# Substitutions in a minibinder against a TetR family regulator

The target was a TetR family transcriptional regulator from Desulfurobacteriaceae.

Target sequence: MKTREREILKRARKLFSEKGFYNLTVSDIVNSLGIARGTFYLYFKNKNDVYKRVLEELVLEISSKLKLLPRENPVDQLRENLRSLLSLFEEDRELALLILNHPHKLNPEFDRLIEEFFKKVYSLVEHSLLTGMKLGLVRSCNVQVVSRAIVGAFLETGKGIVEGKVNIDEAVEELVNLAFKGILEG

Starting binder: SSDDLKSPGGIILGAMAAIFGFSFFVNYAKPLTNEEMGEILLKIFFDDDVDDDTIKKKVDELTQ

Here is the predicted structure of the unmutated complex.
Amino acid sequence: MKTREREILKRARKLFSEKGFYNLTVSDIVNSLGIARGTFYLYFKNKNDVYKRVLEELVLEISSKLKLLPRENPVDQLRENLRSLLSLFEEDRELALLILNHPHKLNPEFDRLIEEFFKKVYSLVEHSLLTGMKLGLVRSCNVQVVSRAIVGAFLETGKGIVEGKVNIDEAVEELVNLAFKGILEG
Amino acid sequence: SSDDLKSPGGIILGAMAAIFGFSFFVNYAKPLTNEEMGEILLKIFFDDDVDDDTIKKKVDELTQ
Repeated sequence: MKTREREILKRARKLFSEKGFYNLTVSDIVNSLGIARGTFYLYFKNKNDVYKRVLEELVLEISSKLKLLPRENPVDQLRENLRSLLSLFEEDRELALLILNHPHKLNPEFDRLIEEFFKKVYSLVEHSLLTGMKLGLVRSCNVQVVSRAIVGAFLETGKGIVEGKVNIDEAVEELVNLAFKGILEG
Repeated sequence: SSDDLKSPGGIILGAMAAIFGFSFFVNYAKPLTNEEMGEILLKIFFDDDVDDDTIKKKVDELTQ
């Protein structure tokens, strides 16, 4: 990635975290950097293109936090990875602000992008669960229902952490227990 | 709620959920570096014309 392209992307991520997607303009970005609008368009088509690139970097950042542990300790691996991922909300203020970031006027093109993205999210979780069943790690289950429970848990717990309503260490332990012991004592 | 899923924050949290689930099961079958994992996830989430069949094939390839 070129030096100027990287500068634009870094500044845009900061501004998205502060102003939100819908309030941020190309003018805000170029004025903040003291560059011409034409310079922005050498690297990015529009603000949606910049936002997509910010999301790509976030996916890589999230992936970089995964701890690739040996097969012997699946509960510990689950706990450590969950802690690493949820700890990003304390370690990366821009990420936390992007999550707190709101709404917004509806944009049909952006809404369709979101819908397609979440189809991929559910598809990936479902096929991952099916693989877990083949490997003997996951009990027989309805993957459509369980995938939505998993995504929902991340959505609500993550929002709670970012809002300061949920403690990370407690969330990790409760979510691990939910996965392996459930809510009802057996 | 559905409105939360249709927000920029929902995208990030949904990605975390998917990355968490995918990494646990795929890495158990075929250990990948964080860089390899990230590259695969970028293609899944952001490449054009990625559908359920494409994702199934990718997961199957990594777990055979």

All structures and outcomes here were computed by prediction, not measured in an assay.

## Trial 1: p.Phe45Arg

Introduced into the starting binder, the initial reference, p.Phe45Arg was a large setback for predicted binding. In binder helix 2, Phe45 had rested against target Val59, Phe117, Lys120 and Val121, with a backbone hydrogen bond to Lys120. The variant could not be placed reliably, possibly because a charge suited this mostly nonpolar patch poorly.

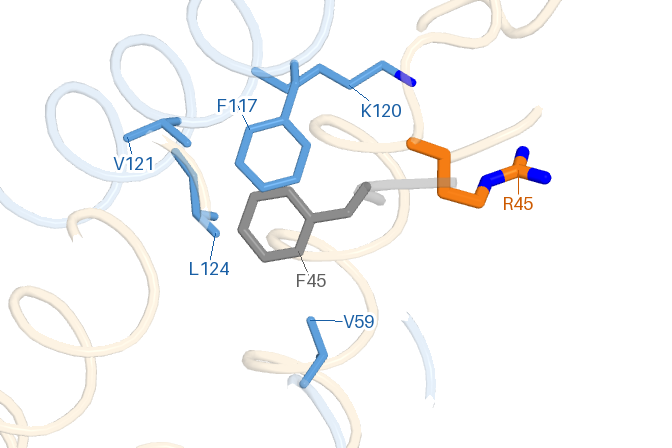
p.Phe45Arg overlaid on the reference pose, with the old side chain gray, the new one orange, and target Val59, Phe117, Lys120 and Val121 blue. Throughout, dashed lines are the polar contacts of just the one model drawn; a bond that most other predictions lack is treated as absent in the text.

## Trial 2: p.Ala18Glu

Compared with the reference, the binder carrying p.Ala18Glu showed a large loss of predicted affinity. Ala18, in binder helix 1, had sat against target Val121. No dependable complex emerged with glutamate, which was probably too large and too charged for that hydrophobic spot.

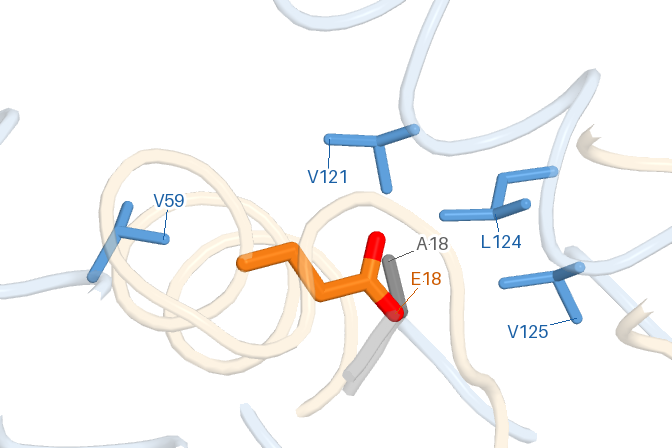
p.Ala18Glu overlaid on the reference pose, with target Val59, Val121, Leu124 and Val125.

## Trial 3: p.Phe46Tyr

When the binder took on p.Phe46Tyr, its modelled engagement was severely impaired. Phe46 of binder helix 2 had contacted target Lys52, Leu55, Glu56, Val59 and Phe117. Tyrosine added only a hydroxyl, yet the binding mode became uncertain, suggesting that the ring tip lacked room or a hydrogen-bond partner.

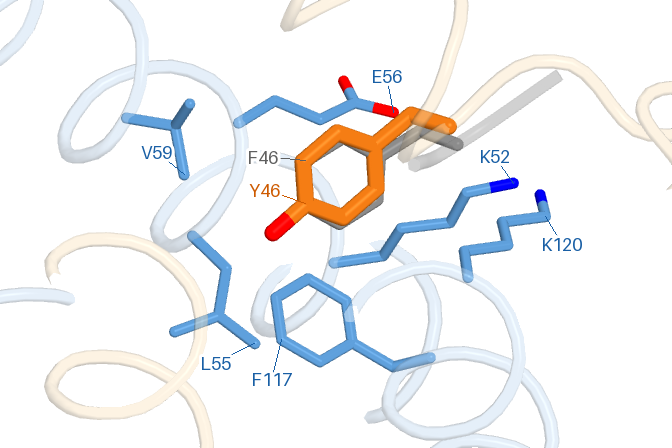
p.Phe46Tyr with target Lys52, Leu55, Glu56, Val59 and Phe117.

## Trial 4: p.Ala15Leu

The substitution p.Ala15Leu was an improvement for predicted binding and gave a new reference. Ala15 in binder helix 1 had met only target Phe117, whereas leucine lightly touched Leu55, Val59, Phe117 and Val121, plausibly filling spare hydrophobic space.

Elsewhere, binder Ile11 gained contact with target Phe110. Binder Tyr28 and Phe45 lost contact with target Leu135 and Val59, respectively, and binder Asp47 lost its backbone hydrogen bond to target Lys120.

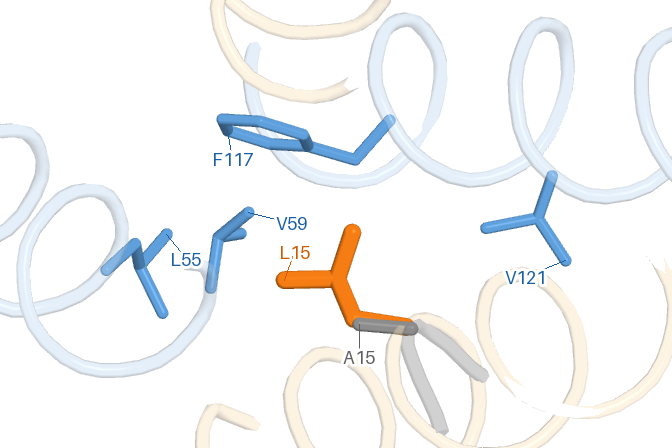
p.Ala15Leu with target Leu55, Val59, Phe117 and Val121.

## Trial 5: p.Ser23Ile

Against the new reference, the binder carrying p.Ser23Ile showed a loss of computed affinity. Ser23 in binder helix 1 had grazed target Leu66, and isoleucine packed against it more fully. Binder Tyr28 reached target Pro74, but binder Ile19 parted from target Val59. The branched side chain may have shifted the helix, costing more than it added.

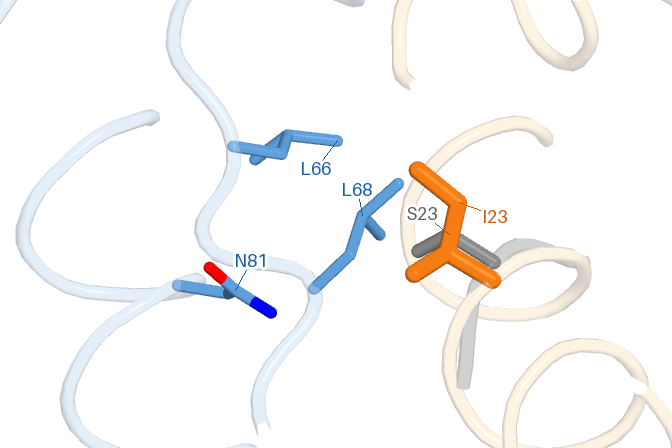
p.Ser23Ile with target Leu66, Leu68 and Asn81.

## Trial 6: p.Asn27Leu

With p.Asn27Leu, the binder's engagement was predicted to be impaired. Both side chains at this helix 1 position lay against target Leu68, but leucine could not replace asparagine's hydrogen bond to the backbone of target Leu69, a likely cause of the decline. Binder Tyr28 also gained contact with target Pro74, while binder Ile44 left target Leu124.

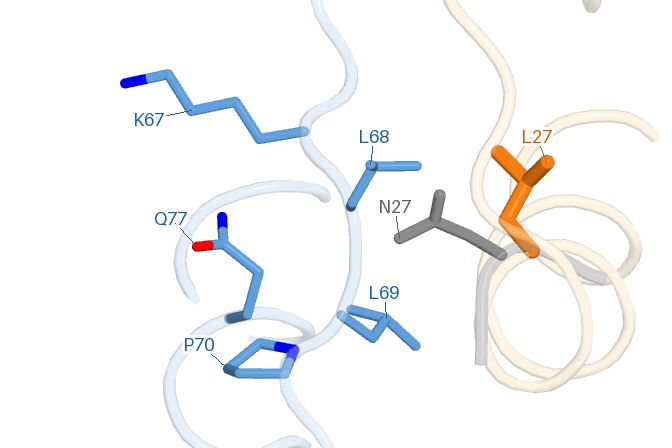
p.Asn27Leu with target Lys67, Leu68, Leu69, Pro70 and Gln77.

## Trial 7: p.Lys6Tyr

Introduced into the reference, p.Lys6Tyr was a roughly neutral change for predicted binding and was not kept. Lys6, in the binder's N-terminal loop, had brushed target His104 and Ile114. Tyrosine instead leaned on target Phe118 and hydrogen-bonded to Tyr122. The contacts did not explain why this brought no benefit.

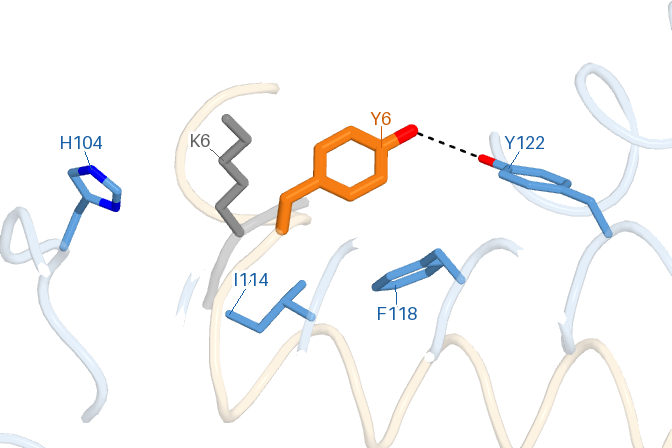
p.Lys6Tyr with target His104, Ile114, Phe118 and Tyr122.

## Trial 8: p.Leu15Thr

Relative to the reference, the binder carrying p.Leu15Thr showed a steep loss of modelled affinity. Threonine contacted target Val59 and Ile62 but gave up leucine's light contacts with Leu55, Phe117 and Val121. Binder Ile11 lost target Phe110, and binder Tyr28 regained target Leu135. A short, polar, beta-branched residue probably suited both the nonpolar site and helix 1 less well.

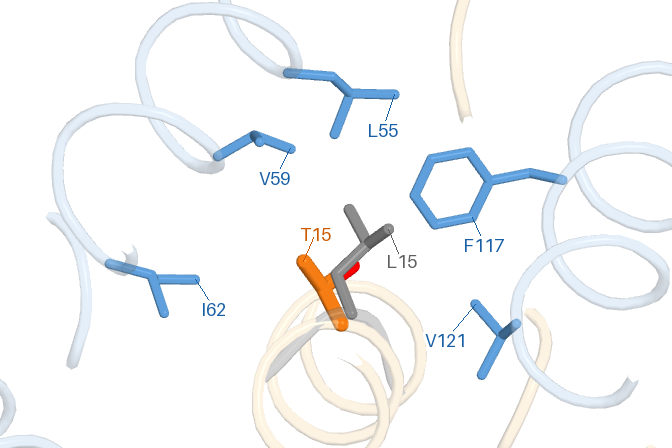
p.Leu15Thr with target Leu55, Val59, Ile62, Phe117 and Val121.

## Trial 9: p.Thr33Met

Once the binder took on p.Thr33Met, its predicted engagement was greatly impaired. Thr33, in the loop before binder helix 2, had only skimmed target Leu68, so contacts hardly explained why the variant had no reliable placement. Threonine often caps the start of a helix, and methionine may have removed that support.

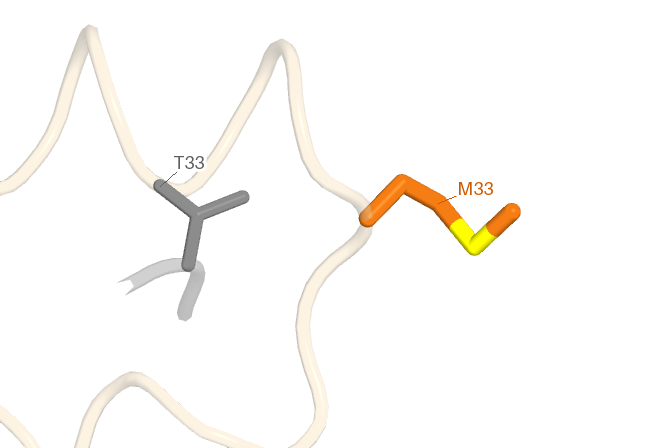
p.Thr33Met overlaid on the reference pose, with no target residue near enough to draw.

## Trial 10: p.Leu41Gln

The substitution p.Leu41Gln was a major setback for computed binding. Leu41 in binder helix 2 had made only glancing contact with target Val59, Ser63 and Leu124, yet the glutamine variant yielded no trustworthy complex. Leucine may have helped hold the binder's helices together, although these contacts could not establish that.

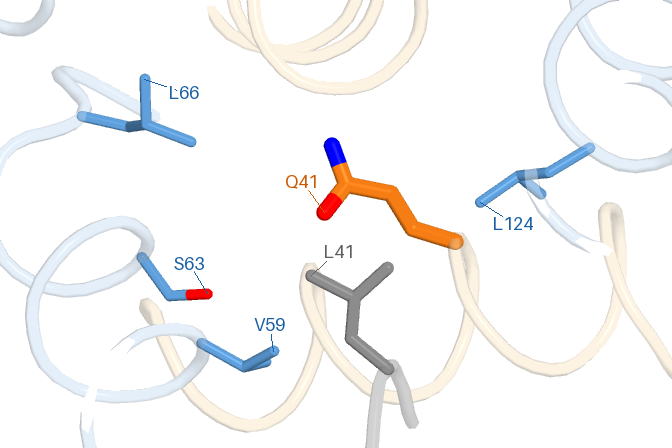
p.Leu41Gln overlaid on the reference pose, with target Val59, Ser63, Leu66 and Leu124.

## Trial 11: p.Pro8Ala

Compared with the reference, the binder carrying p.Pro8Ala showed essentially no change in predicted affinity. Pro8, early in binder helix 1, had nestled against target Phe21, Tyr22, Tyr51 and Phe110. Alanine contacted target His102 and Phe110 and retained the backbone hydrogen bond to Tyr51, which perhaps mattered more than the ring. The reference kept proline.

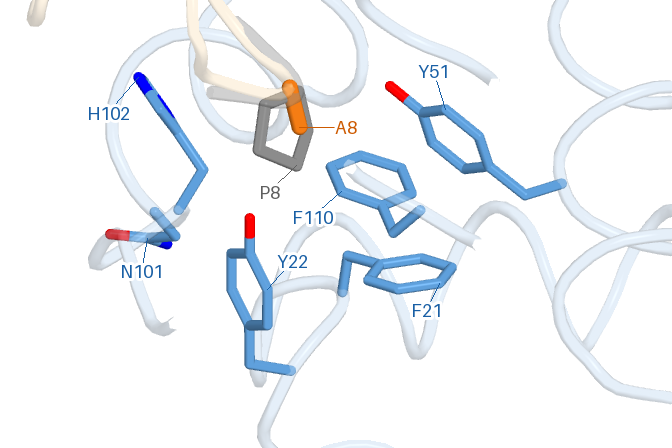
p.Pro8Ala with target Phe21, Tyr22, Tyr51, His102 and Phe110.

## Trial 12: p.Phe24Gln

When the binder took on p.Phe24Gln, its modelled engagement was enhanced, and this variant became the reference. Phe24 in binder helix 1 had lain against target Pro74 and Leu78. Glutamine hydrogen-bonded to the backbone of both and packed against Gln77 and Leu78, so its amide probably satisfied polar groups that a phenyl ring could not. Binder Val26 also gained contact with target Ser128, and binder Met37 with target Ser63 and Leu66.

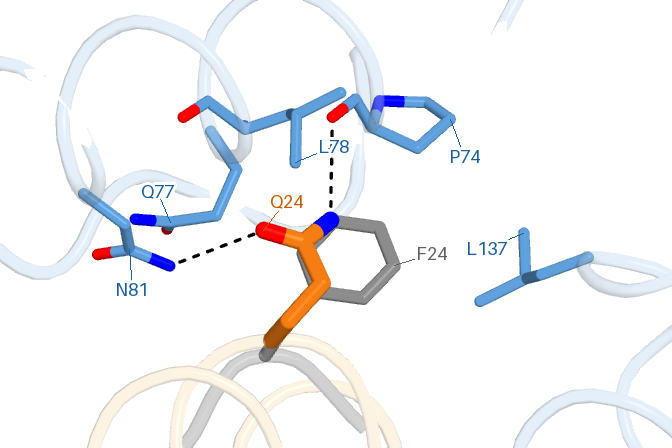
p.Phe24Gln with target Pro74, Gln77, Leu78, Asn81 and Leu137.

## Trial 13: p.Phe45Leu

Introduced into the updated reference, p.Phe45Leu was a large setback for predicted binding. Binder Phe45 had spanned target Phe117, Lys120, Val121 and Leu124, with a backbone hydrogen bond to Lys120; leucine retained only the Phe117 contact. Binder Met16 also lost target Ile62, and binder Val50 lost target Lys120. Together with the arginine result, this suggested that the site needed a broad aromatic ring as well as hydrophobicity.

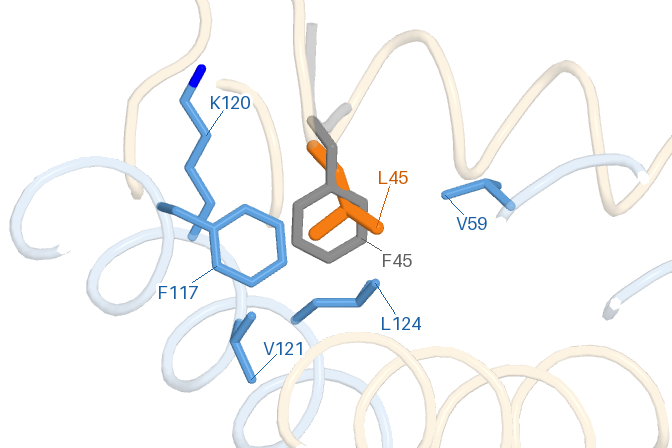
p.Phe45Leu with target Phe117, Lys120, Val121 and Leu124.

## Trial 14: p.Ile11Leu

The binder carrying p.Ile11Leu showed about the same computed affinity as the reference, which stayed in place. This helix 1 position kept target Ile114 and Phe117 while exchanging Leu55 for Phe118, apparently an even hydrophobic trade. Binder Ser23 gained packing with target Leu66, while binder Leu15 and Met37 lost target Val59 and Ser63, respectively.

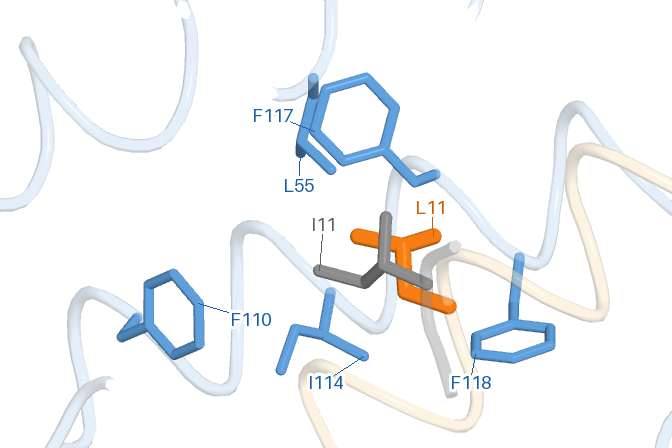
p.Ile11Leu with target Leu55, Ile114, Phe117 and Phe118.

## Trial 15: p.Met16Arg

With p.Met16Arg, engagement was predicted to be severely impaired. Met16 in binder helix 1 had occupied a pocket formed by target Ile62, Leu85, Phe89 and Phe154. The variant had no convincing bound arrangement, consistent with the cost of burying a charge among nonpolar side chains.

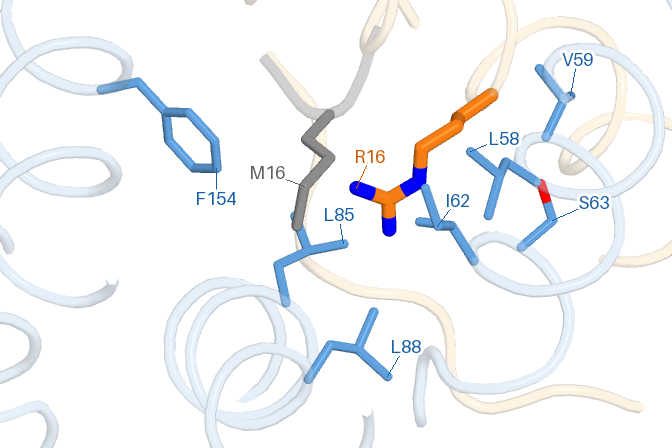
p.Met16Arg overlaid on the reference pose, with target Ile62, Leu85, Leu88 and Phe154.

## Trial 16: p.Asn34His

The substitution p.Asn34His was about neutral for modelled binding and was not adopted. Asn34 in binder helix 2 had hydrogen-bonded to the backbone of target Ser63 and Leu66 and touched Ser64 and Leu68. Histidine kept the Leu66 bond and Ser64 contact.

Binder Gln24 lost its bond to target Pro74, and binder Met37 left target Leu66. New packing may have compensated: binder Ser23 met target Leu66, and binder Gln24 and Tyr28 met target Leu69.

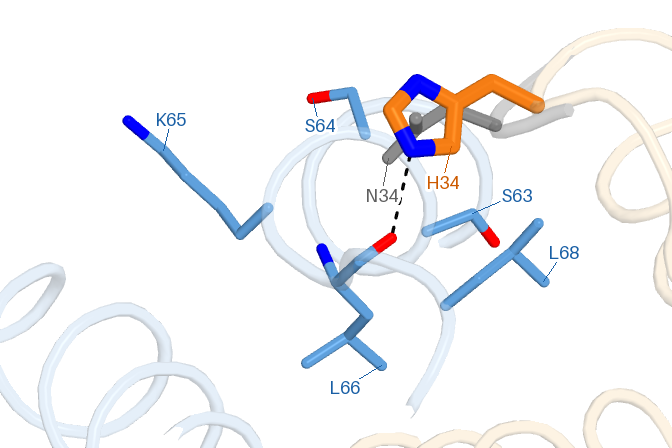
p.Asn34His with target Ser63, Ser64, Leu66 and Leu68.

## Final design: p.Ala15Leu + p.Phe24Gln

The best design carried p.Ala15Leu + p.Phe24Gln. It had a confidently modelled interface and was predicted to bind far better than the start.

Final binder: SSDDLKSPGGIILGLMAAIFGFSQFVNYAKPLTNEEMGEILLKIFFDDDVDDDTIKKKVDELTQ

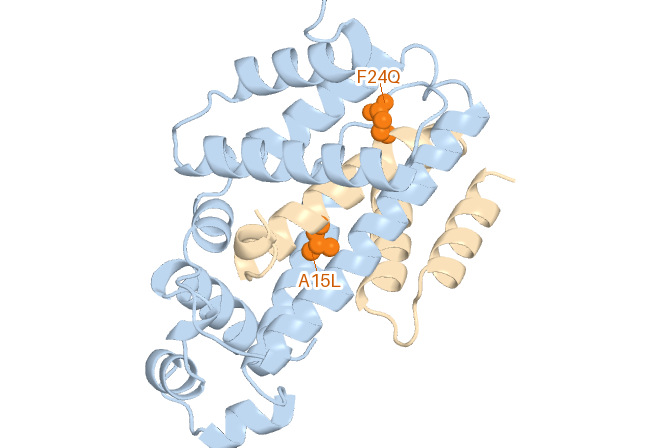
The final complex, with the target pale blue, the binder pale orange and the substituted side chains as orange spheres.

The predictions favored a largely hydrophobic interface carried by binder helices 1 and 2. They preferred leucine at 15, methionine at 16, a small alanine at 18, and phenylalanine at 45 and 46, around target Leu55, Val59, Ile62, Phe117 and Val121. Binder Ile12, Leu13, Phe20 and Phe25 also packed broadly but were not varied.

Near accessible target backbone, the predictions favored hydrogen-bonding side chains: glutamine at binder position 24, asparagine at 27, and asparagine or histidine at 34. Binder positions 6, 8 and 11 tolerated the substitutions tried.

The binder changes they disfavored were charges at 16, 18 or 45, leucine at 45, a hydroxyl at 15 or 46, and larger or less polar residues at 23 and 27. They also favored keeping binder Thr33 and Leu41, however little these touched the target.